The target is a minor tail protein from an unclassified Fromanvirus, or possibly one domain of it: MNPNDHYTFAIYYEAQQEIDGPWLPYISVCADLEEAQMVYAIAGPAFSQDPTIRNFVLVYSPKLNWQPYTG

The starting binder is a nanobody, numbered sequentially along its chain: QVQLVESGGGLVQAGGSLRLSCAASGRISGNHVNGWFRQAPGKEREFVAVVSSSGRITDYAHSVKGRFTISRDNAKNTVYLQMNSLKPEDTAVYYCAVVIIDDYGILKLYWGQGTQVTVSS

Predicted complex (target, then binder):
């Protein structure tokens, strides 16, 4: 089974936009699992040590299946 | 907008060395991390090395640890990959990349076009 056929992959993280500001959540959807893995490999360890970034993780969810509205 | 250009690839005999460069056009602002990946014919693109914006945090794929060194020169907006003790299995197209989280928390990924490294036995 190819997981890219059934799931959407993304990077989740939280960041402060200003000193002592609120932590805001972000989700950056990737094209597929391979892209998500490459982003995490590049950035995960280093951003995990950045004091303005936290909870930097690869995440997934079932793909949405949009259907035409018929009533 | 950031563009990345790799250079320094070529043909080298096993046991030899090459130094790859990844120059960024434009200024990178915000939190960022640079890396190198490679892709051999018939294989998936694989992680090689990563360096933080300060240069202090590095990591390497097991297959290159001890032989390759990633570094950066922030004055030149350039990241380097020093490749020593090259083996035929290091033959690949090498891609540099940068992941940036800007001041608004937006994640952006940029890739270079790639540079060929060929290691003959």
């Amino acid at each position: 089974m190819n997981p890219n056929d059934h799931y959407t992959f993304a990077i989740y993280y939280e960041a402060q936009q200003e000193i002592d500001g609120p932590w805001l959540p972000y989700i950056s959807v990737c094209a597929d699992l391979e892209e998500a893995q490459m982003v995490y490999a590049i950035a995960g360890p280093a951003f995990s040590q950045d004091p303005t970034i936290r909870n930097f993780v690869l995440v997934y969810s079932p793909k949405l299946n949009w259907q035409p509205y018929t009533g | 907008q950031v563009q990345l250009v790799e250079s320094g690839g070529g043909l080298v005999q096993a046991g030899g060395s090459l130094r790859l460069s990844c120059a960024a056009s434009g200024r990178i602002s915000g939190n960022h991390v640079n890396g190198w990946f490679r892709q051999a014919p018939g294989k998936e693109r694989e992680f090689v090395a990563v360096v933080s914006s300060s240069g202090r945090i590095t990591d390497y794929a097991h297959s290159v640890k001890g032989r390759f060194t990633i570094s950066r020169d922030n004055a030149k907006n350039t990241v380097y990959l020093q490749m020593n003790s090259l083996k035929p299995e290091d033959t690949a197209v090498y891609y540099c990349a940068v992941v940036i989280i800007d001041d608004y928390g937006i994640l952006k990924l940029y890739w270079g076009q790639g540079t060929q490294v060929t290691v003959s036995s």

All structures and outcomes here are computed predictions of the interface, and none has been tested by experiment.

What happens with tyrosine in place of Gly105, in the binder's CDR3? The change is predicted to be tolerated, and the starting design remains the incumbent, the best so far. Glycine offers only a backbone hydrogen bond to the target's Tyr13. Tyrosine keeps that bond and lays its ring against Ala15, Gln17 and Tyr26, so there appears to be room here, though filling it brings no evident reward.

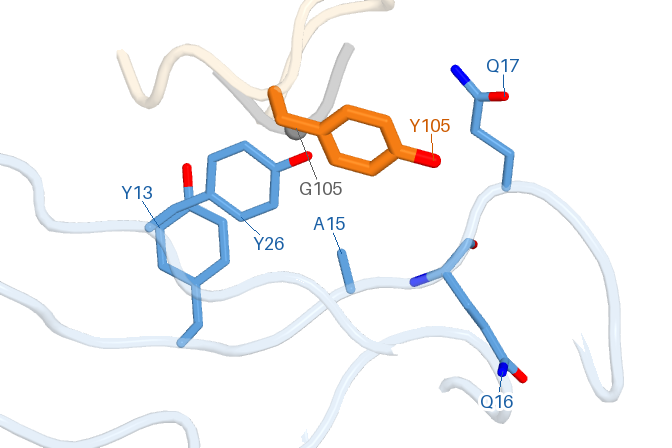
Tyrosine in place of Gly105 near the target's Tyr13, Ala15, Gln16, Gln17 and Tyr26, with the old residue gray, the new one orange and the target blue. Each close-up shows one of several predicted models, with close polar atoms joined by dashes; only those that persist from model to model count as bonds in the text.

How does proline in place of Leu107, also in CDR3, fare? Predicted binding hardly moves. Leucine nestles among the target's Ile11, Tyr13, Ser28, Val39 and Phe56, and its backbone hydrogen-bonds to Tyr13. Proline, which has no amide hydrogen, retains only packing against Tyr13, and the binder's Asn31 loses the target's Thr52 and Ile53. The binder's Ile106 now meets Ser28, which may partly compensate.

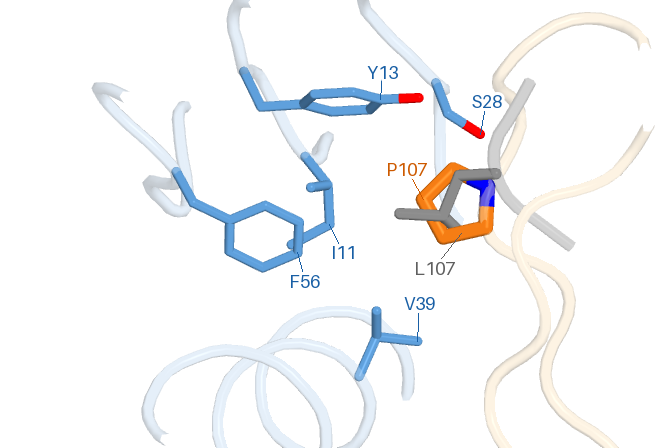
Proline in place of Leu107, with the target's Ile11, Tyr13, Ser28, Val39 and Phe56.

And threonine in place of Tyr104, in the same loop? This too is predicted to be tolerated. Tyrosine's backbone hydrogen bond to the target's Tyr26 fades to a glancing contact, and the binder's Asn31 loses its bond to Thr52. Neither the ring nor these bonds seem essential.

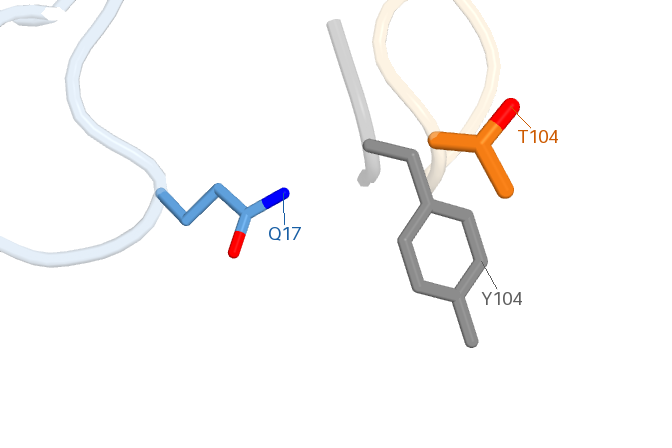
Threonine in place of Tyr104, beside the target's Gln17.

What about glycine in place of Asn34 in CDR1, together with proline in place of Val99 in CDR3? The pair is predicted to leave binding much as it was. Asn34 only grazes the target's Ile42, and glycine makes no lasting contact. Val99 rests on Val39, Ile42, Ala43 and Phe47 of the target's helical face, while proline, also compact and nonpolar, keeps Ile42 and Ala43. The binder's Val50 and Leu109 gain packing as Asn31 and Val33 lose contacts, perhaps an even trade.

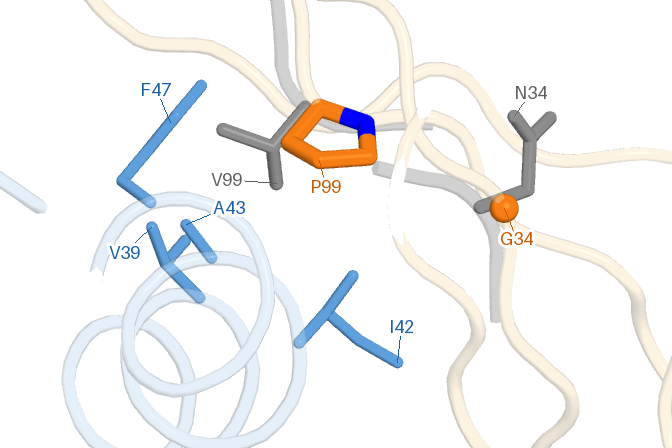
Proline in place of Val99 and glycine in place of Asn34, with the target's Val39, Ile42, Ala43 and Phe47.

What does lysine in place of Val99 do? It is predicted to destabilize the complex. Valine fits against the target's Val39, Ile42, Ala43 and Phe47, but with lysine the binder cannot be placed reliably. Burying a long, charged side chain among these nonpolar residues is probably costly in a way that proline is not.

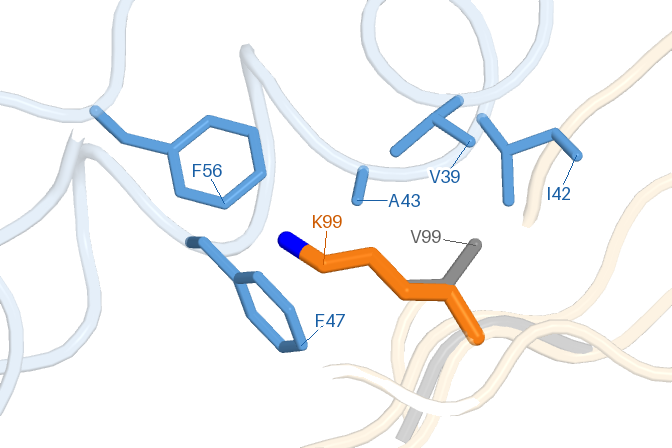
Lysine in place of Val99, laid onto the earlier design's pose, with the target's Val39, Ile42, Ala43, Phe47 and Phe56.

Suppose CDR3 takes methionine in place of Ala97 and tryptophan in place of Tyr104: what follows? The candidate is predicted to bind about as well as the incumbent. Methionine settles against the target's Ile42, which alanine scarcely reaches, while tryptophan gives up the backbone bond to Tyr26 and merely brushes it and Gln17. The binder's Phe47 and Leu109 gain packing, but its Val99 and Leu107 lose some, so the added bulk seems just to redistribute contact.

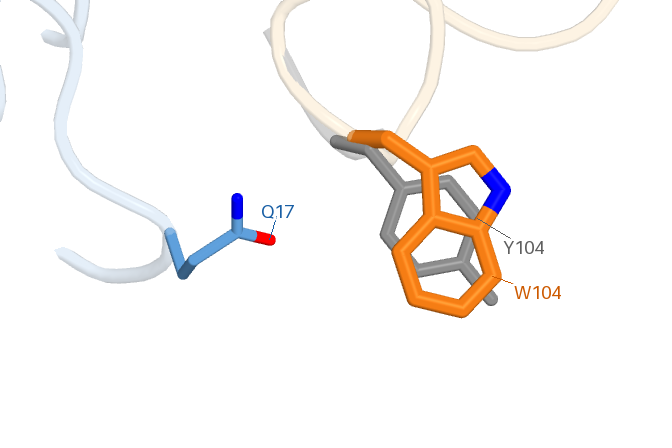
Tryptophan in place of Tyr104, beside the target's Gln17.

What comes of valine in place of Ile57, in CDR2? The trim is predicted to be tolerated. Isoleucine leans on the target's Gln49, whereas the shorter valine only skims Gln49 and Ala46. This contact probably contributes little.

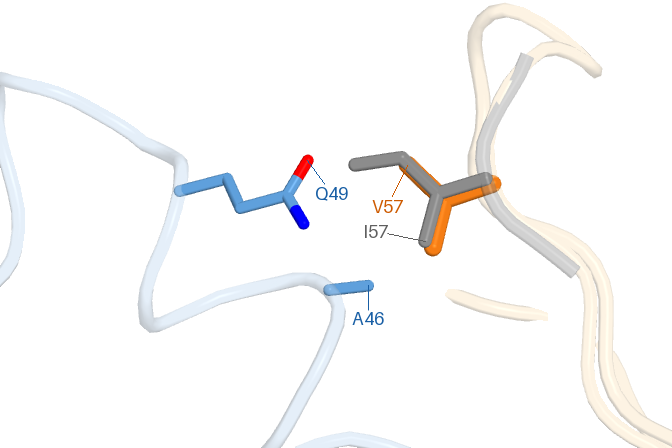
Valine in place of Ile57, with the target's Ala46 and Gln49.

How about glutamine in place of Leu107? The change is predicted to impair binding. Leucine occupies the largely hydrophobic pocket around the target's Ile11, Tyr13, Val39 and Phe56, and with glutamine no dependable arrangement emerges. Since proline is accepted despite losing most of that packing, the likely trouble is a polar amide with few hydrogen-bond partners.

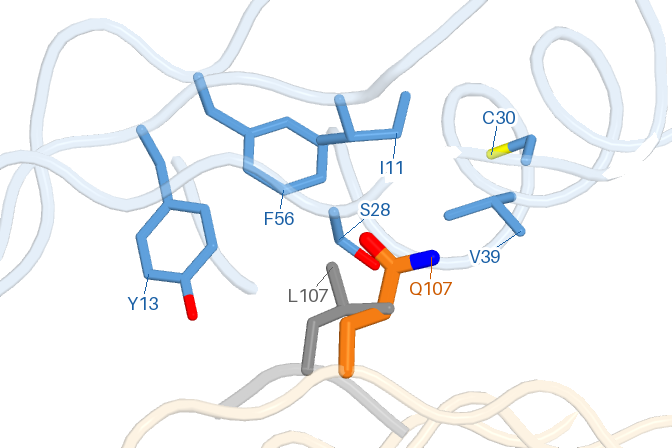
Glutamine in place of Leu107, with the target's Ile11, Tyr13, Ser28, Cys30, Val39 and Phe56.

Where does tryptophan in place of Gly105 lead? Its predicted effect on binding is negligible. Like tyrosine, it preserves glycine's backbone bond to the target's Tyr13 and adds packing on Ala15, Gln17 and Tyr26, while the binder's Asn31 lets go of Thr52. Again, covering more of this surface does not seem to pay.

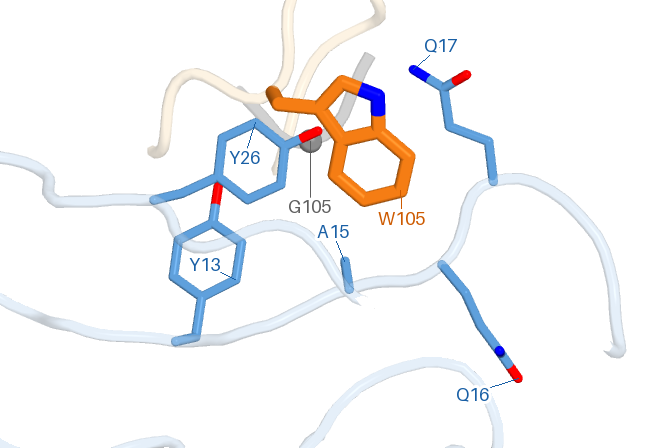
Tryptophan in place of Gly105, with the target's Tyr13, Ala15, Gln16, Gln17 and Tyr26.

What of glutamine in place of Ile57, combined with glycine in place of Leu109 in CDR3? The pair is predicted to be tolerated, though with some doubt. In the incumbent, Ile57 meets the target's Gln49, and Leu109 lies against Glu35 and Val39. Glycine has no side chain to offer there, but the candidate's position on the target is too uncertain to describe, so contacts cannot explain the result.

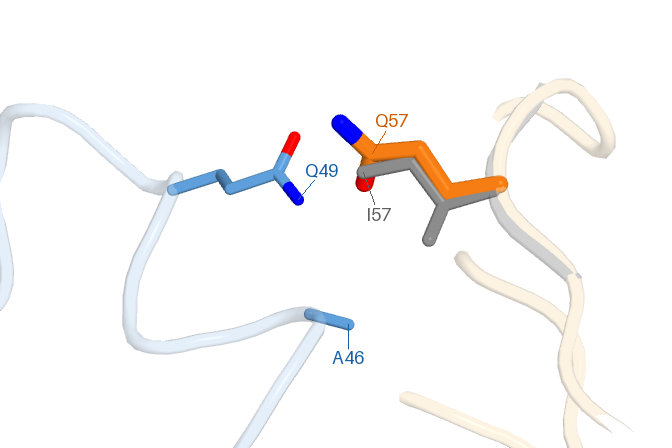
Glutamine in place of Ile57, laid onto the earlier design's pose, with the target's Ala46 and Gln49.

How does the binder take serine in place of Leu107 along with phenylalanine in place of Leu109? Together they are predicted to be damaging. Both leucines touch the target's Val39, the first from the pocket and the second beside Glu35, and without them no credible binding mode appears. A polar serine in the pocket would echo the glutamine result, but phenylalanine might also crowd the helix, and the effects cannot be separated.

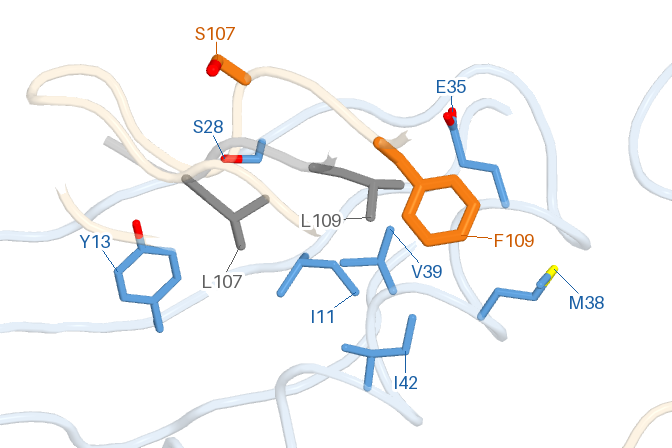
Serine in place of Leu107 and phenylalanine in place of Leu109, with the target's Ile11, Tyr13, Ser28, Glu35, Met38, Val39 and Ile42.

What happens with arginine in place of Tyr104? Binding is predicted to stay about level. The backbone bond to the target's Tyr26 dwindles to a faint touch, and the binder's Asn31 and Leu107 lose Thr52 and Ile11, respectively. The side chain probably faces solvent, where a charge costs little.

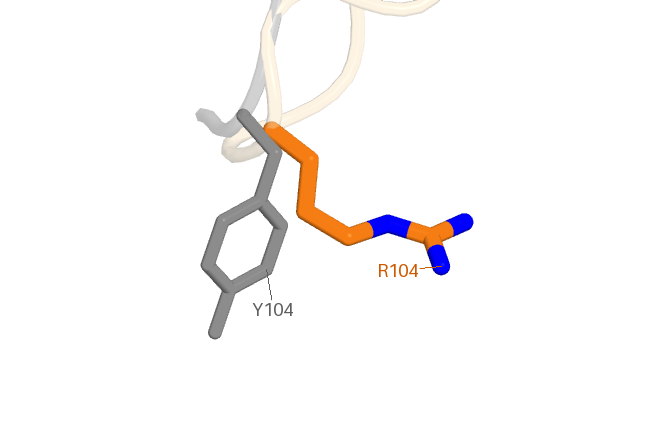
Arginine in place of Tyr104, with the old binder laid onto the new pose and no target residue close enough to draw.

And phenylalanine in place of Tyr104? Removing the hydroxyl is predicted to be tolerated. The backbone bond to the target's Tyr26 goes again, leaving only light contact with it and Gln17. Small, charged and aromatic residues all fare alike here, suggesting that the target asks little of this position.

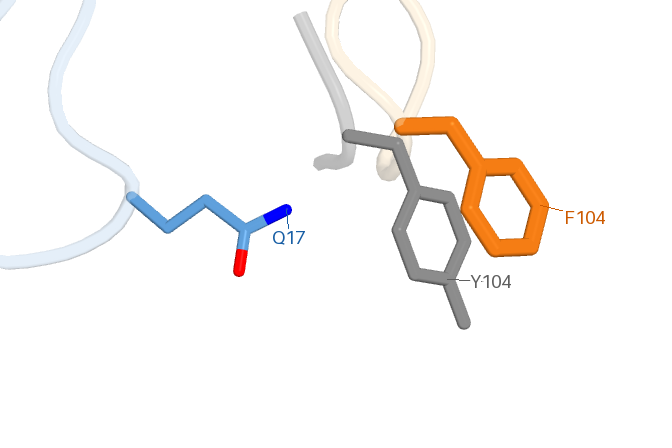
Phenylalanine in place of Tyr104, beside the target's Gln17.

What results from glycine in place of Ala97 with tyrosine in place of Asp103, both in CDR3? The candidate is predicted to be on a par with the incumbent. Glycine forfeits alanine's slight contact with the target's Ile42, and the binder's Leu107 slips from Ile11. Tyrosine forms a backbone hydrogen bond to Gln17, which aspartate hardly meets, but these small shifts yield no apparent net gain.

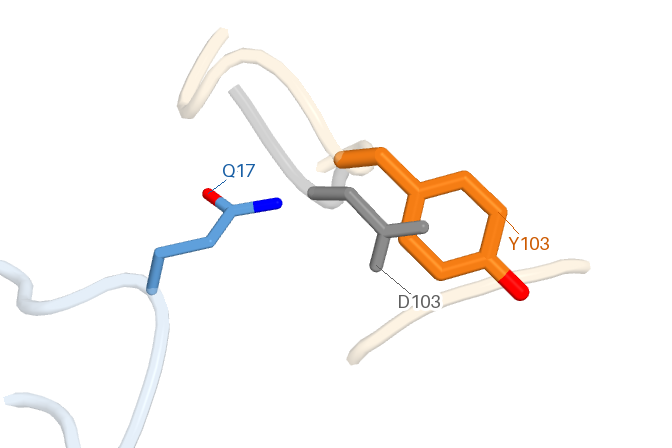
Tyrosine in place of Asp103, beside the target's Gln17.

What about glutamate in place of Asp103, on its own? The predicted effect is neutral. Glutamate keeps the negative charge and, like tyrosine, turns a marginal contact with the target's Gln17 into a backbone bond. That such different side chains do so suggests the bond reflects loop position more than side-chain chemistry.

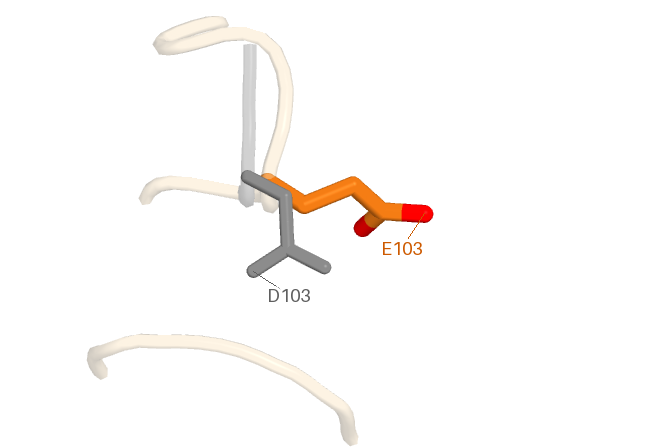
Glutamate in place of Asp103, with no target residue close enough to draw.

How does the binder fare with arginine in place of Asn31 in CDR1 and methionine in place of Gly105? The pair is predicted to improve binding greatly, and this candidate becomes the incumbent. Asparagine packs against the target's Phe47 and Ile53 and hydrogen-bonds to Asp50 and Thr52. Arginine keeps all but the Asp50 bond and reaches the backbone of Gln16, plausibly because its long stem can cover nonpolar surface while its tip donates hydrogen bonds. Methionine retains the backbone bond to Tyr13 and adds packing on Tyr26. This candidate alone cannot apportion the credit.

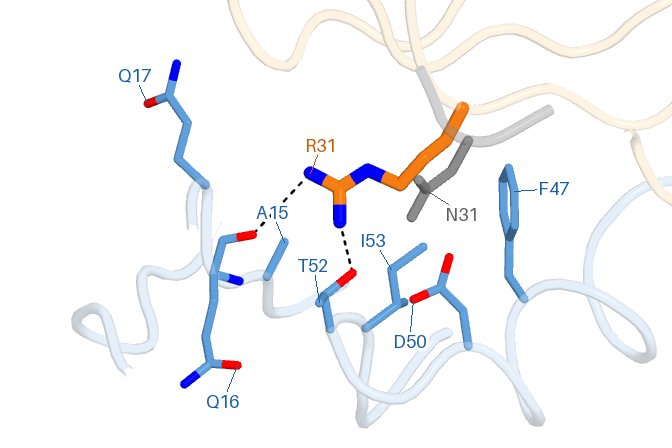
Arginine in place of Asn31, with the target's Ala15, Gln16, Gln17, Phe47, Asp50, Thr52 and Ile53.

With Arg31 and Met105 carried forward, what does valine in place of Ile101 in CDR3 do? It is predicted to be advantageous, giving a new incumbent. Isoleucine touches the target's Tyr13 and Phe47, and valine only Phe47. Meanwhile the binder's Arg31 gains a salt bridge to Asp50, its Val50 and Asp59 meet Pro45, and its Asp103 loses a backbone bond to Gln17 present in the previous incumbent. The smaller side chain may let the binder settle more comfortably against the helix.

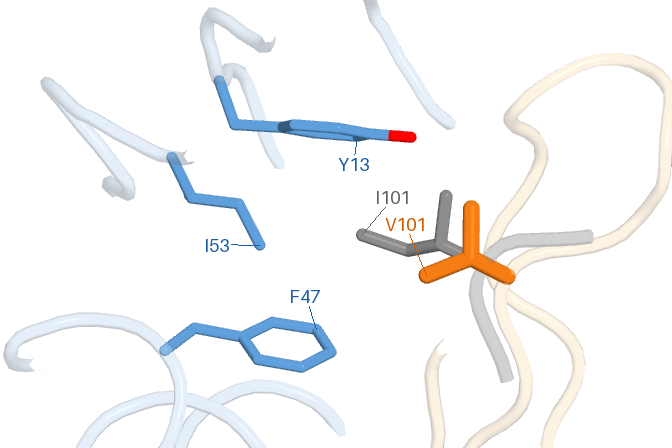
Valine in place of Ile101, with the target's Tyr13, Phe47 and Ile53.

What follows from proline in place of Ser29 in CDR1, with glycine in place of Met105? The changes are predicted to be tolerated, and the incumbent stands. Neither residue at 29 holds a contact with the target. Glycine keeps the backbone bond to the target's Tyr13 but sheds methionine's packing on Tyr13 and Tyr26, while the binder's Arg31 loses its salt bridge and its Phe37 leaves Met38. Methionine thus looks dispensable, pointing to arginine as the likelier source of the earlier gain, although Pro29 and Val101 cloud the comparison.

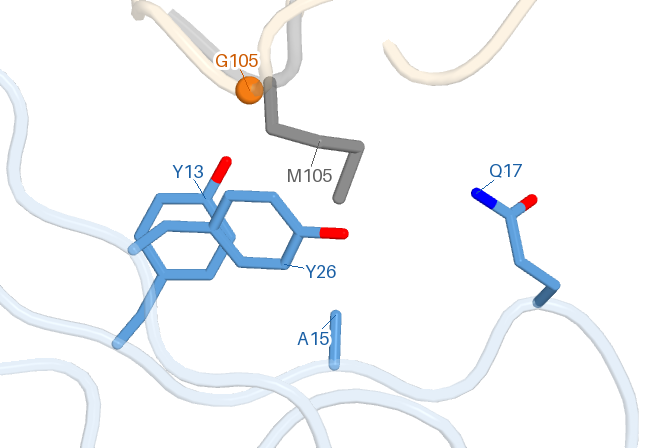
Glycine in place of Met105, with the target's Tyr13, Ala15, Gln17 and Tyr26.

The best design overall carries Arg31, Val101 and Met105, and is predicted to bind far better than the start, with moderate confidence in its modelled interface: QVQLVESGGGLVQAGGSLRLSCAASGRISGRHVNGWFRQAPGKEREFVAVVSSSGRITDYAHSVKGRFTISRDNAKNTVYLQMNSLKPEDTAVYYCAVVIVDDYMILKLYWGQGTQVTVSS

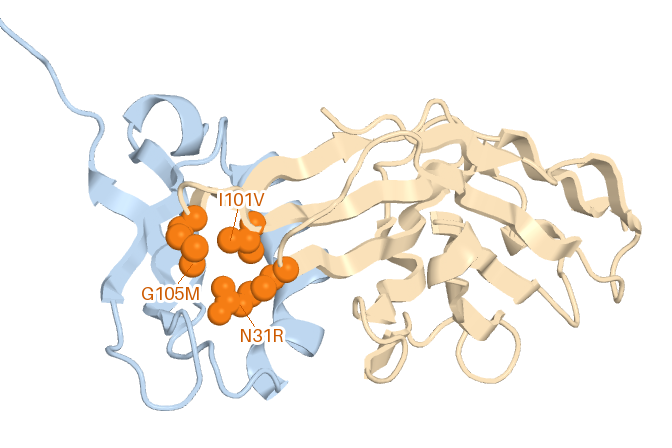
The whole final complex, with the target pale blue, the binder pale orange and the side chains that differ from the start as orange spheres.

For this target, the predictions favor a nonpolar surface against the helical face from Met38 to Phe47, supplied by the binder's Val33, Val50, Val99, Val101 and Leu109, with framework residues Phe37 and Trp111. Compact side chains suit 99 and 101, with valine preferred to isoleucine at 101. The binder's position 107 is best kept nonpolar, with leucine filling the pocket lined by the target's Ile11, Tyr13, Val39 and Phe56.

At the binder's position 31, the predictions favor arginine, introduced alongside Met105, which lies across the target's Phe47 and Ile53 and reaches Asp50, Thr52 and the Gln16 backbone. Position 105 bonds to the target's Tyr13 through its backbone with every residue tried, and the side chains at 103 to 105 appear fairly free to vary. What the predictions advise against is lysine at 99, a polar residue at 107, and counting on extra aromatic bulk to strengthen binding.